# Minibinder variants against a CENP-V/GFA domain-containing protein

The target is a bacterial CENP-V/GFA domain-containing protein.

Target sequence: MKMIASCHCSAVQIAVAHFPTEVTECNCSLCHSYGVLWSYYAAGDVISVPDSSLTDTYAWAGHNVDFHRCRTCGCVTHWVPRDAKRDRRGINARLFPAHALEDLHIRRRDGAGTGKFLNWPAGAT

Starting binder sequence: GREERLEEADQRQREFTQANSEEILKVLGPEADDDDLFMPSDAQYLKIVVLQHKKFKKEGKLEEYPELLEEFKRVMIKRGKPASLLQ

All structures and binding effects described here are computed predictions rather than experimental measurements.

## Trial 1: K78T

K78T, in the binder's fourth helix, leaves predicted binding about the same. Lysine and the shorter, uncharged threonine both rest against target Ser29, so this contact seems not to need a positive charge. The starting sequence remains the working design.

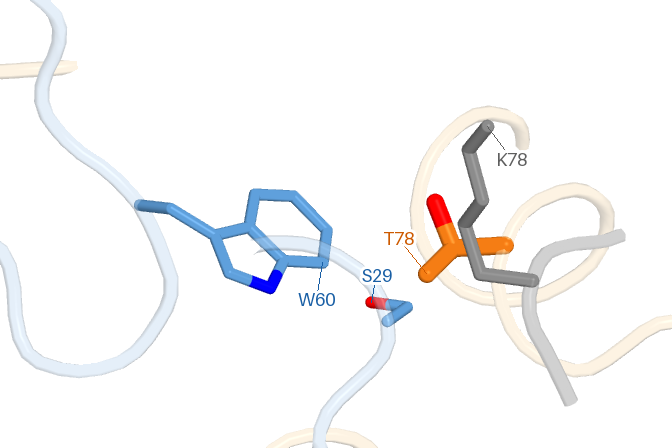
K78T, with the old side chain in gray, the new one in orange, and target Ser29 and Trp60 in blue. These views use one predicted model apiece and draw its polar contacts as dashes; the discussion ignores those that don't recur across predictions.

## Trial 2: M39L

M39L, in the loop between the second and third helices, is computed to be neutral. Leucine keeps the backbone hydrogen bond to target Arg109 but loses methionine's packing against target Val65 and Trp79. Binder Tyr45 also loses its hydrogen bond to target His63. These losses appear to cost little, and Met39 stays.

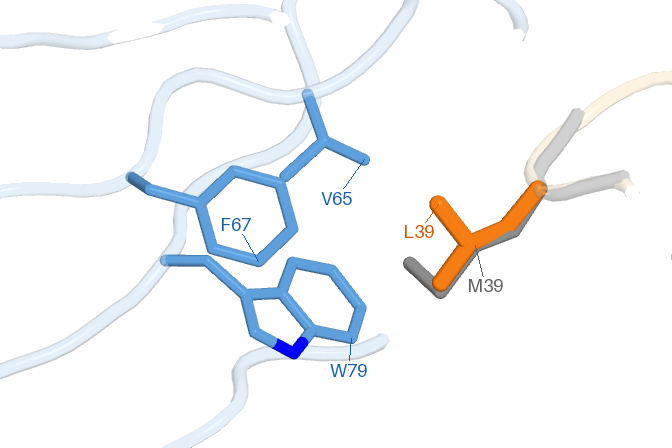
M39L beside target Val65, Phe67 and Trp79.

## Trial 3: E7K

E7K reverses a charge in the first helix and is predicted to strengthen binding. Neither residue makes a lasting contact with the target. Elsewhere, binder Asp42 gains a hydrogen bond to target Trp60, but the contacts offer no direct explanation for the result. Lys7 joins the working design.

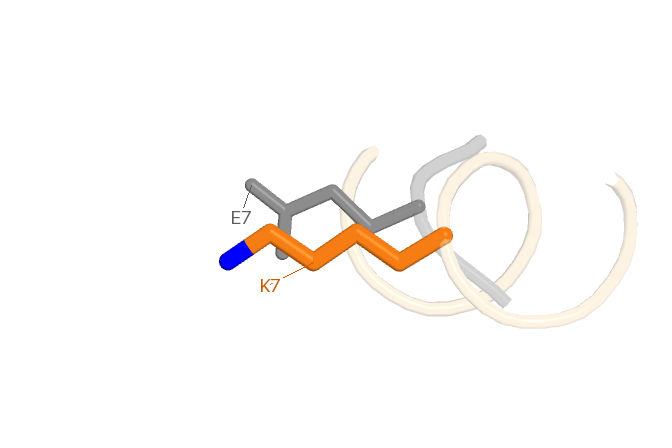
E7K, with no target residue near enough to draw.

## Trial 4: D42V and A83P

Together, D42V in the third helix and A83P in a loop near the C-terminus are expected to reduce affinity sharply. The variant cannot be placed reliably on the target, so its contacts are unknown. In the working design, Asp42 hydrogen-bonds to target Ser29 and Trp60, lies against Cys28 and Ala112, and pairs its backbone with that of Gly111. Binder Ala83 has no stable contact. Valine cannot form side-chain hydrogen bonds, making D42V the likelier cause, though proline could also disturb the binder. Neither change is kept.

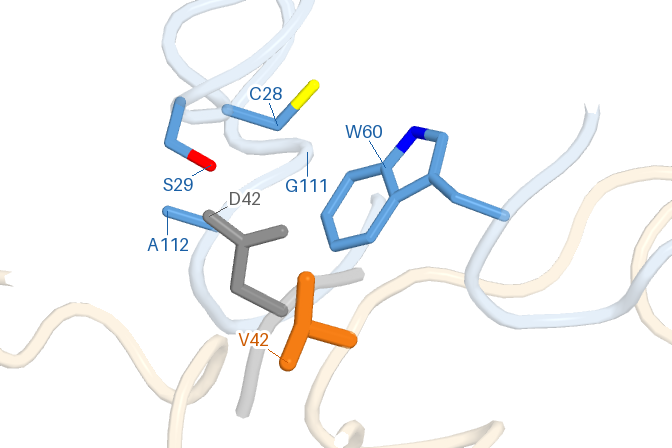
D42V among target Cys28, Ser29, Trp60, Gly111 and Ala112.

## Trial 5: K78Q

K78Q is expected neither to help nor to hurt. Glutamine touches target Ser29 and Trp60 just as lysine does, again suggesting that the charge is dispensable. Binder Asp42 loses its hydrogen bond to target Trp60 without evident cost. The working design retains Lys78.

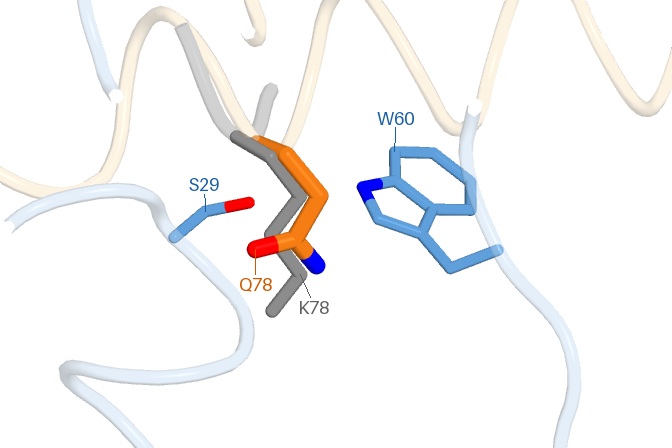
K78Q next to target Ser29 and Trp60.

## Trial 6: T17K and D42V

With T17K in the first helix and D42V in the third, predicted binding is far weaker. Again, no reliable bound arrangement emerges. Binder Thr17 only grazes target Gly62 beforehand, whereas Asp42 holds a polar network around target Ser29. D42V is shared with trial 4, which points to it, although neither trial tests it alone. Both changes are dropped.

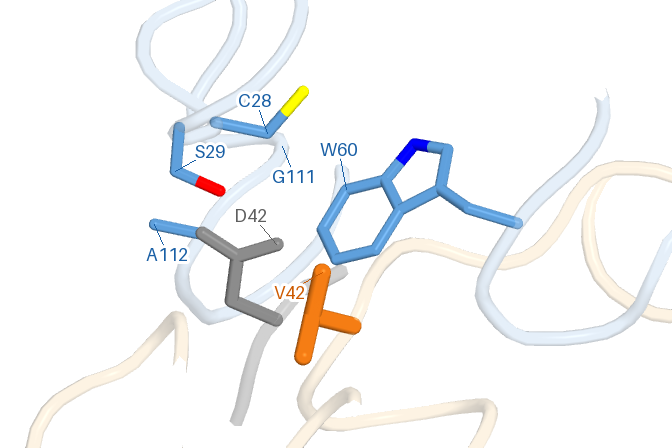
D42V with target Cys28, Ser29, Trp60, Gly111 and Ala112 around it.

## Trial 7: R14H

R14H, in the first helix, is expected to enhance affinity. Arginine lies against target His63 and Arg82, bringing like charges together. Histidine still touches Arg82 and forms hydrogen bonds to target Asn64 and the His63 backbone, while binder Thr17 gains one to the target Gly62 backbone. The compact, mostly neutral ring probably relieves repulsion while fitting these polar partners. His14 is carried forward.

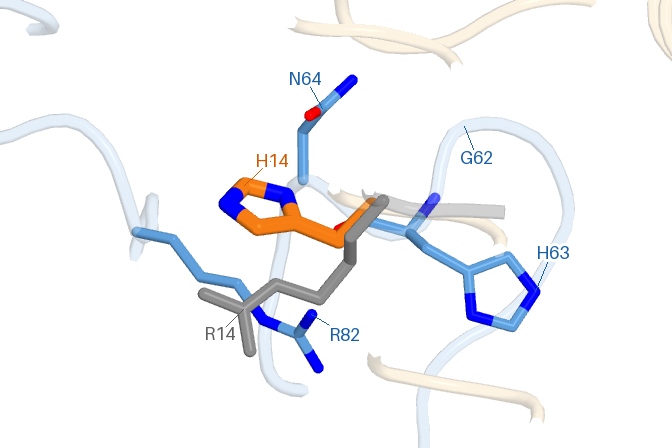
R14H near target Gly62, His63, Asn64 and Arg82.

## Trial 8: M39I and Y45Q

Combining the loop change M39I with Y45Q in the third helix is computed to be unfavorable. Isoleucine preserves methionine's contacts with target Val65, Trp79 and Arg109. Glutamine still touches target Ala61, but it bonds to the backbone of Gly62 instead of Ala61 and gives up tyrosine's contact with Trp60. Lost aromatic packing is a plausible cause, though the changes are not tested separately. Met39 and Tyr45 stay.

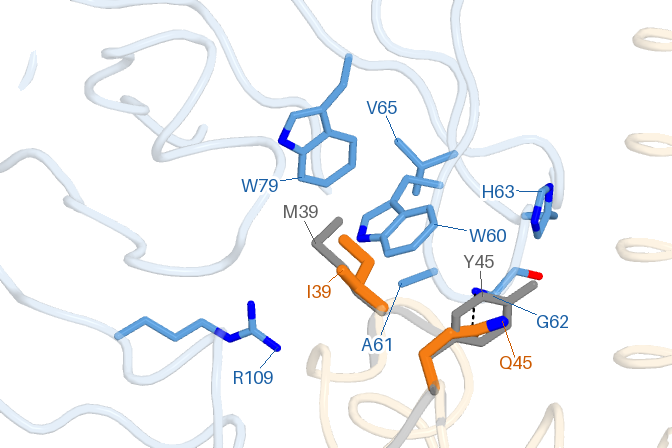
M39I and Y45Q with nearby target residues, including Trp60, Ala61, Val65 and Trp79.

## Trial 9: Q18N and Q44N

Q18N and Q44N shorten side chains in the first and third helices, with little effect on predicted binding. Both positions remain peripheral: residue 18 brushes target Asn64, and residue 44 brushes target Thr114 and now Gly113. Binder Asp33 gains a salt bridge to target Lys116, while binder Thr17 loses its bond to target Gly62. Neither change is adopted.

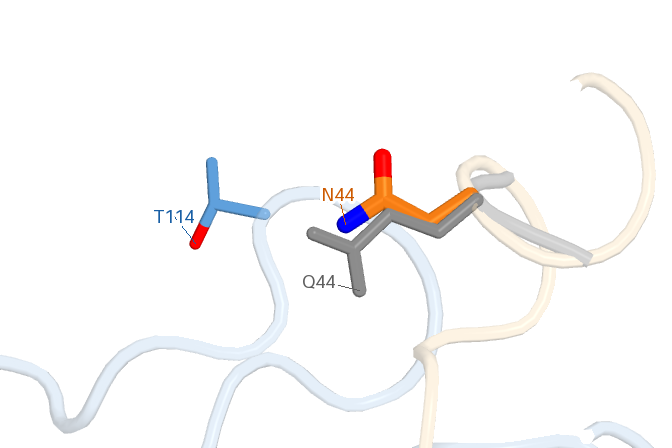
Q44N beside target Thr114.

## Trial 10: T17I

Predicted affinity holds steady with T17I. Isoleucine has no hydroxyl, so the hydrogen bond to the target Gly62 backbone gives way to packing against that residue. Binder Tyr45 gains contact with target His63, and binder Phe38 loses its backbone bond to target Asn64. The gains and losses may offset each other, and Thr17 remains.

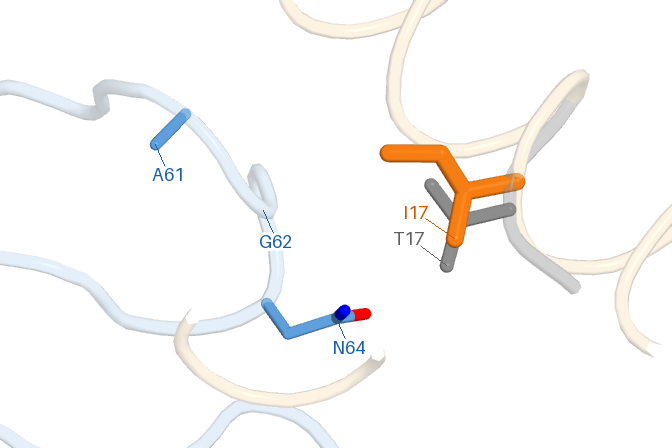
T17I near target Ala61, Gly62 and Asn64.

## Trial 11: D42H

D42H is predicted to weaken binding greatly. Histidine retains the backbone bond to target Gly111 and the contact with Ala112, but loses the hydrogen bonds to Ser29 and Trp60 and the packing against Cys28. Binder Tyr45 also loses contact with target Trp60, and a new salt bridge from binder Asp35 to target Arg88 does not compensate. Read alongside the valine variants, this suggests that the site favors a small carboxylate able to accept hydrogen bonds from Ser29. The working design keeps Asp42.

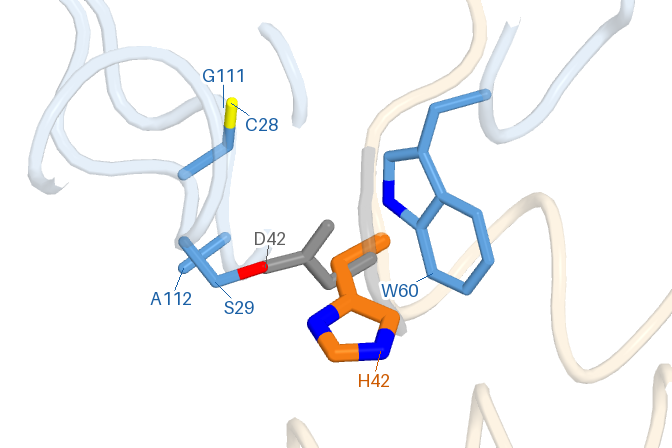
D42H among target Cys28, Ser29, Trp60, Gly111 and Ala112.

## Trial 12: D10S and D35E

Predicted binding is stronger with D10S in the first helix and D35E in the second. Serine keeps a hydrogen bond to target His63 and replaces aspartate's salt bridge to target Arg82 with side-chain and backbone hydrogen bonds. At position 35, the longer glutamate moves its salt bridge from target Arg86 to Arg88. This trial cannot divide the credit, and both changes enter the working design.

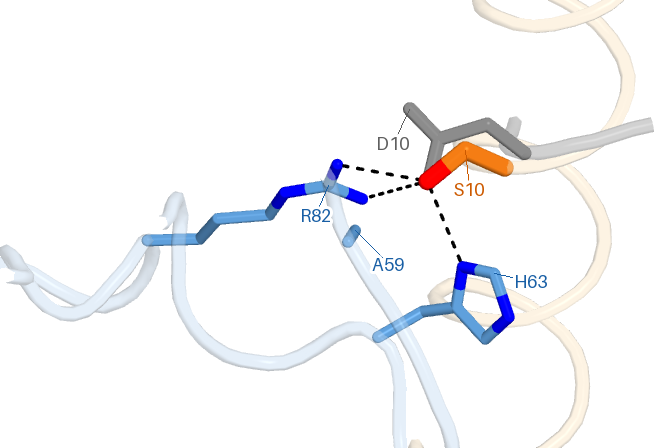
D10S beside target Ala59, His63 and Arg82.

## Trial 13: H14D

H14D is expected to hurt binding. Aspartate touches only target His63, losing the hydrogen bonds to that residue's backbone and to Asn64, along with the packing against Asn64 and Arg82. An acid might seem a natural partner for Arg82, but no salt bridge forms. Shape and hydrogen bonding appear to matter more here than opposite charge, and His14 stays.

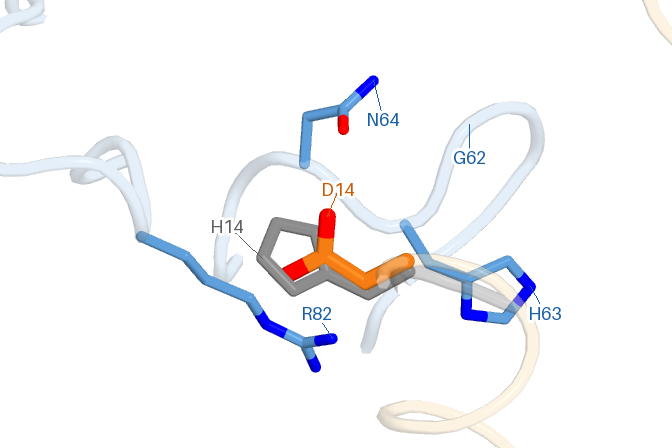
H14D with target Gly62, His63, Asn64 and Arg82.

## Trial 14: R79F

R79F, in the fourth helix, is computed to make no appreciable difference. Arginine's hydrogen bond to the target Ala112 backbone is exchanged for aromatic packing against target Trp60. Among other shifts, binder Arg74 gains a hydrogen bond to target Tyr58, and binder Tyr45 loses one to target Ala61. The trade appears even, so Arg79 remains.

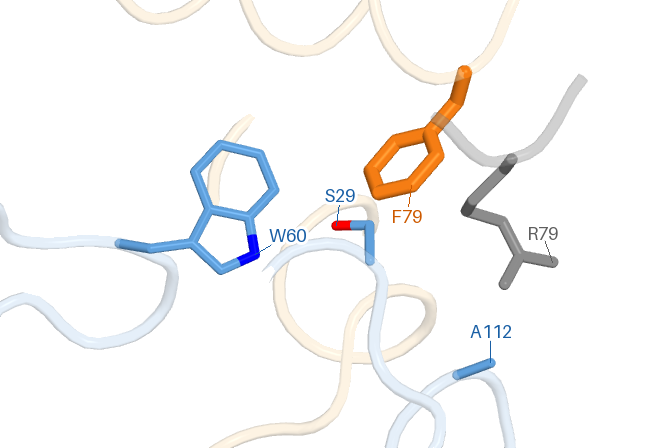
R79F near target Ser29, Trp60 and Ala112.

## Trial 15: A83L

The loop change A83L is computed to be favorable. Neither alanine nor leucine touches the target consistently, so the effect is presumably indirect. Binder Gln13 gains a hydrogen bond to target His63. Around target Trp60, binder Glu71 and Lys78 gain packing, while Arg74 loses its packing and Asp42 its hydrogen bond. These mixed shifts do not establish a cause. Leu83 is carried forward.

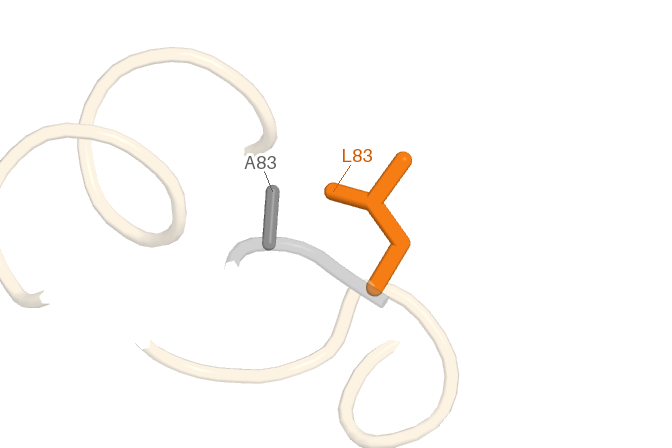
A83L, with no target residue close enough to show.

## Trial 16: S10D

S10D restores the starting residue and is expected to reduce affinity substantially. Aspartate keeps the contacts with target His63 and regains the salt bridge to Arg82, but serine's hydrogen bonds to Arg82 disappear. Target His63 also loses its hydrogen bond with binder Gln13 and its packing with binder His14. The smaller serine may let the first helix seat better. This supports a role for D10S in trial 12, while the contribution of D35E stays unresolved. Ser10 is retained.

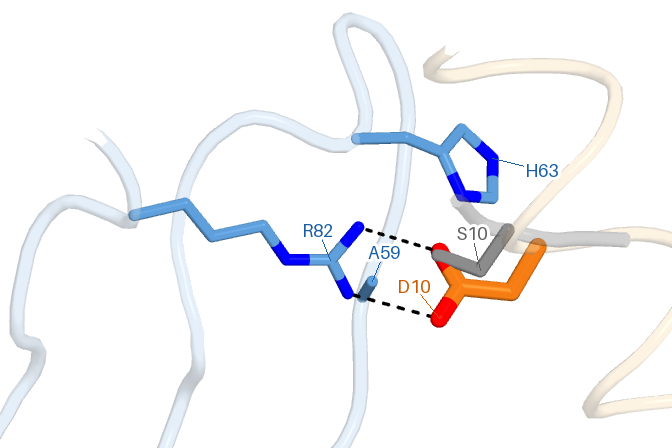
S10D next to target Ala59, His63 and Arg82.

## Final design

The best design of the series carries E7K, D10S, R14H, D35E and A83L. Its predicted binding is far stronger than that of the starting binder, and its interface is modelled with confidence.

Final binder sequence: GREERLKEASQRQHEFTQANSEEILKVLGPEADDEDLFMPSDAQYLKIVVLQHKKFKKEGKLEEYPELLEEFKRVMIKRGKPLSLLQ

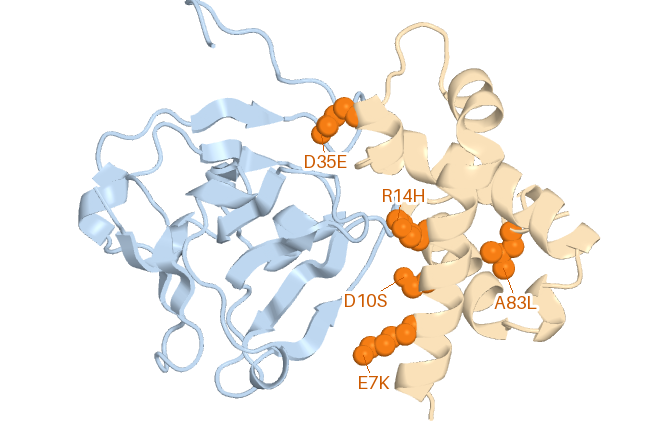
The whole final complex, with the target in pale blue, the binder in pale orange and side chains that differ from the start as orange spheres.

## What this target wants from a binder

The predictions most clearly favor aspartate at binder position 42, hydrogen-bonded to target Ser29, and a small, neutral serine at position 10, facing target His63 and Arg82. At position 14 they prefer histidine, which bonds to target His63 and Asn64, over arginine or aspartate.

Binder Phe38 and Met39 cover the hydrophobic patch at target Val65 and Trp79. Phe38 is never varied, and position 39 tolerates leucine. An aromatic residue at position 45 probably suits target Trp60. Binder Asp34, Glu35 and Asp36 pair with target Arg86, Arg88 and Lys116, respectively, though their individual value is untested. Lys7 and Leu83 are favored without steady target contact, while positions 78 and 79 accept the alternatives tried.

The predictions argue against histidine, and probably valine, at position 42, and against aspartate at positions 10 and 14, however inviting the nearby positive charge of target Arg82 looks.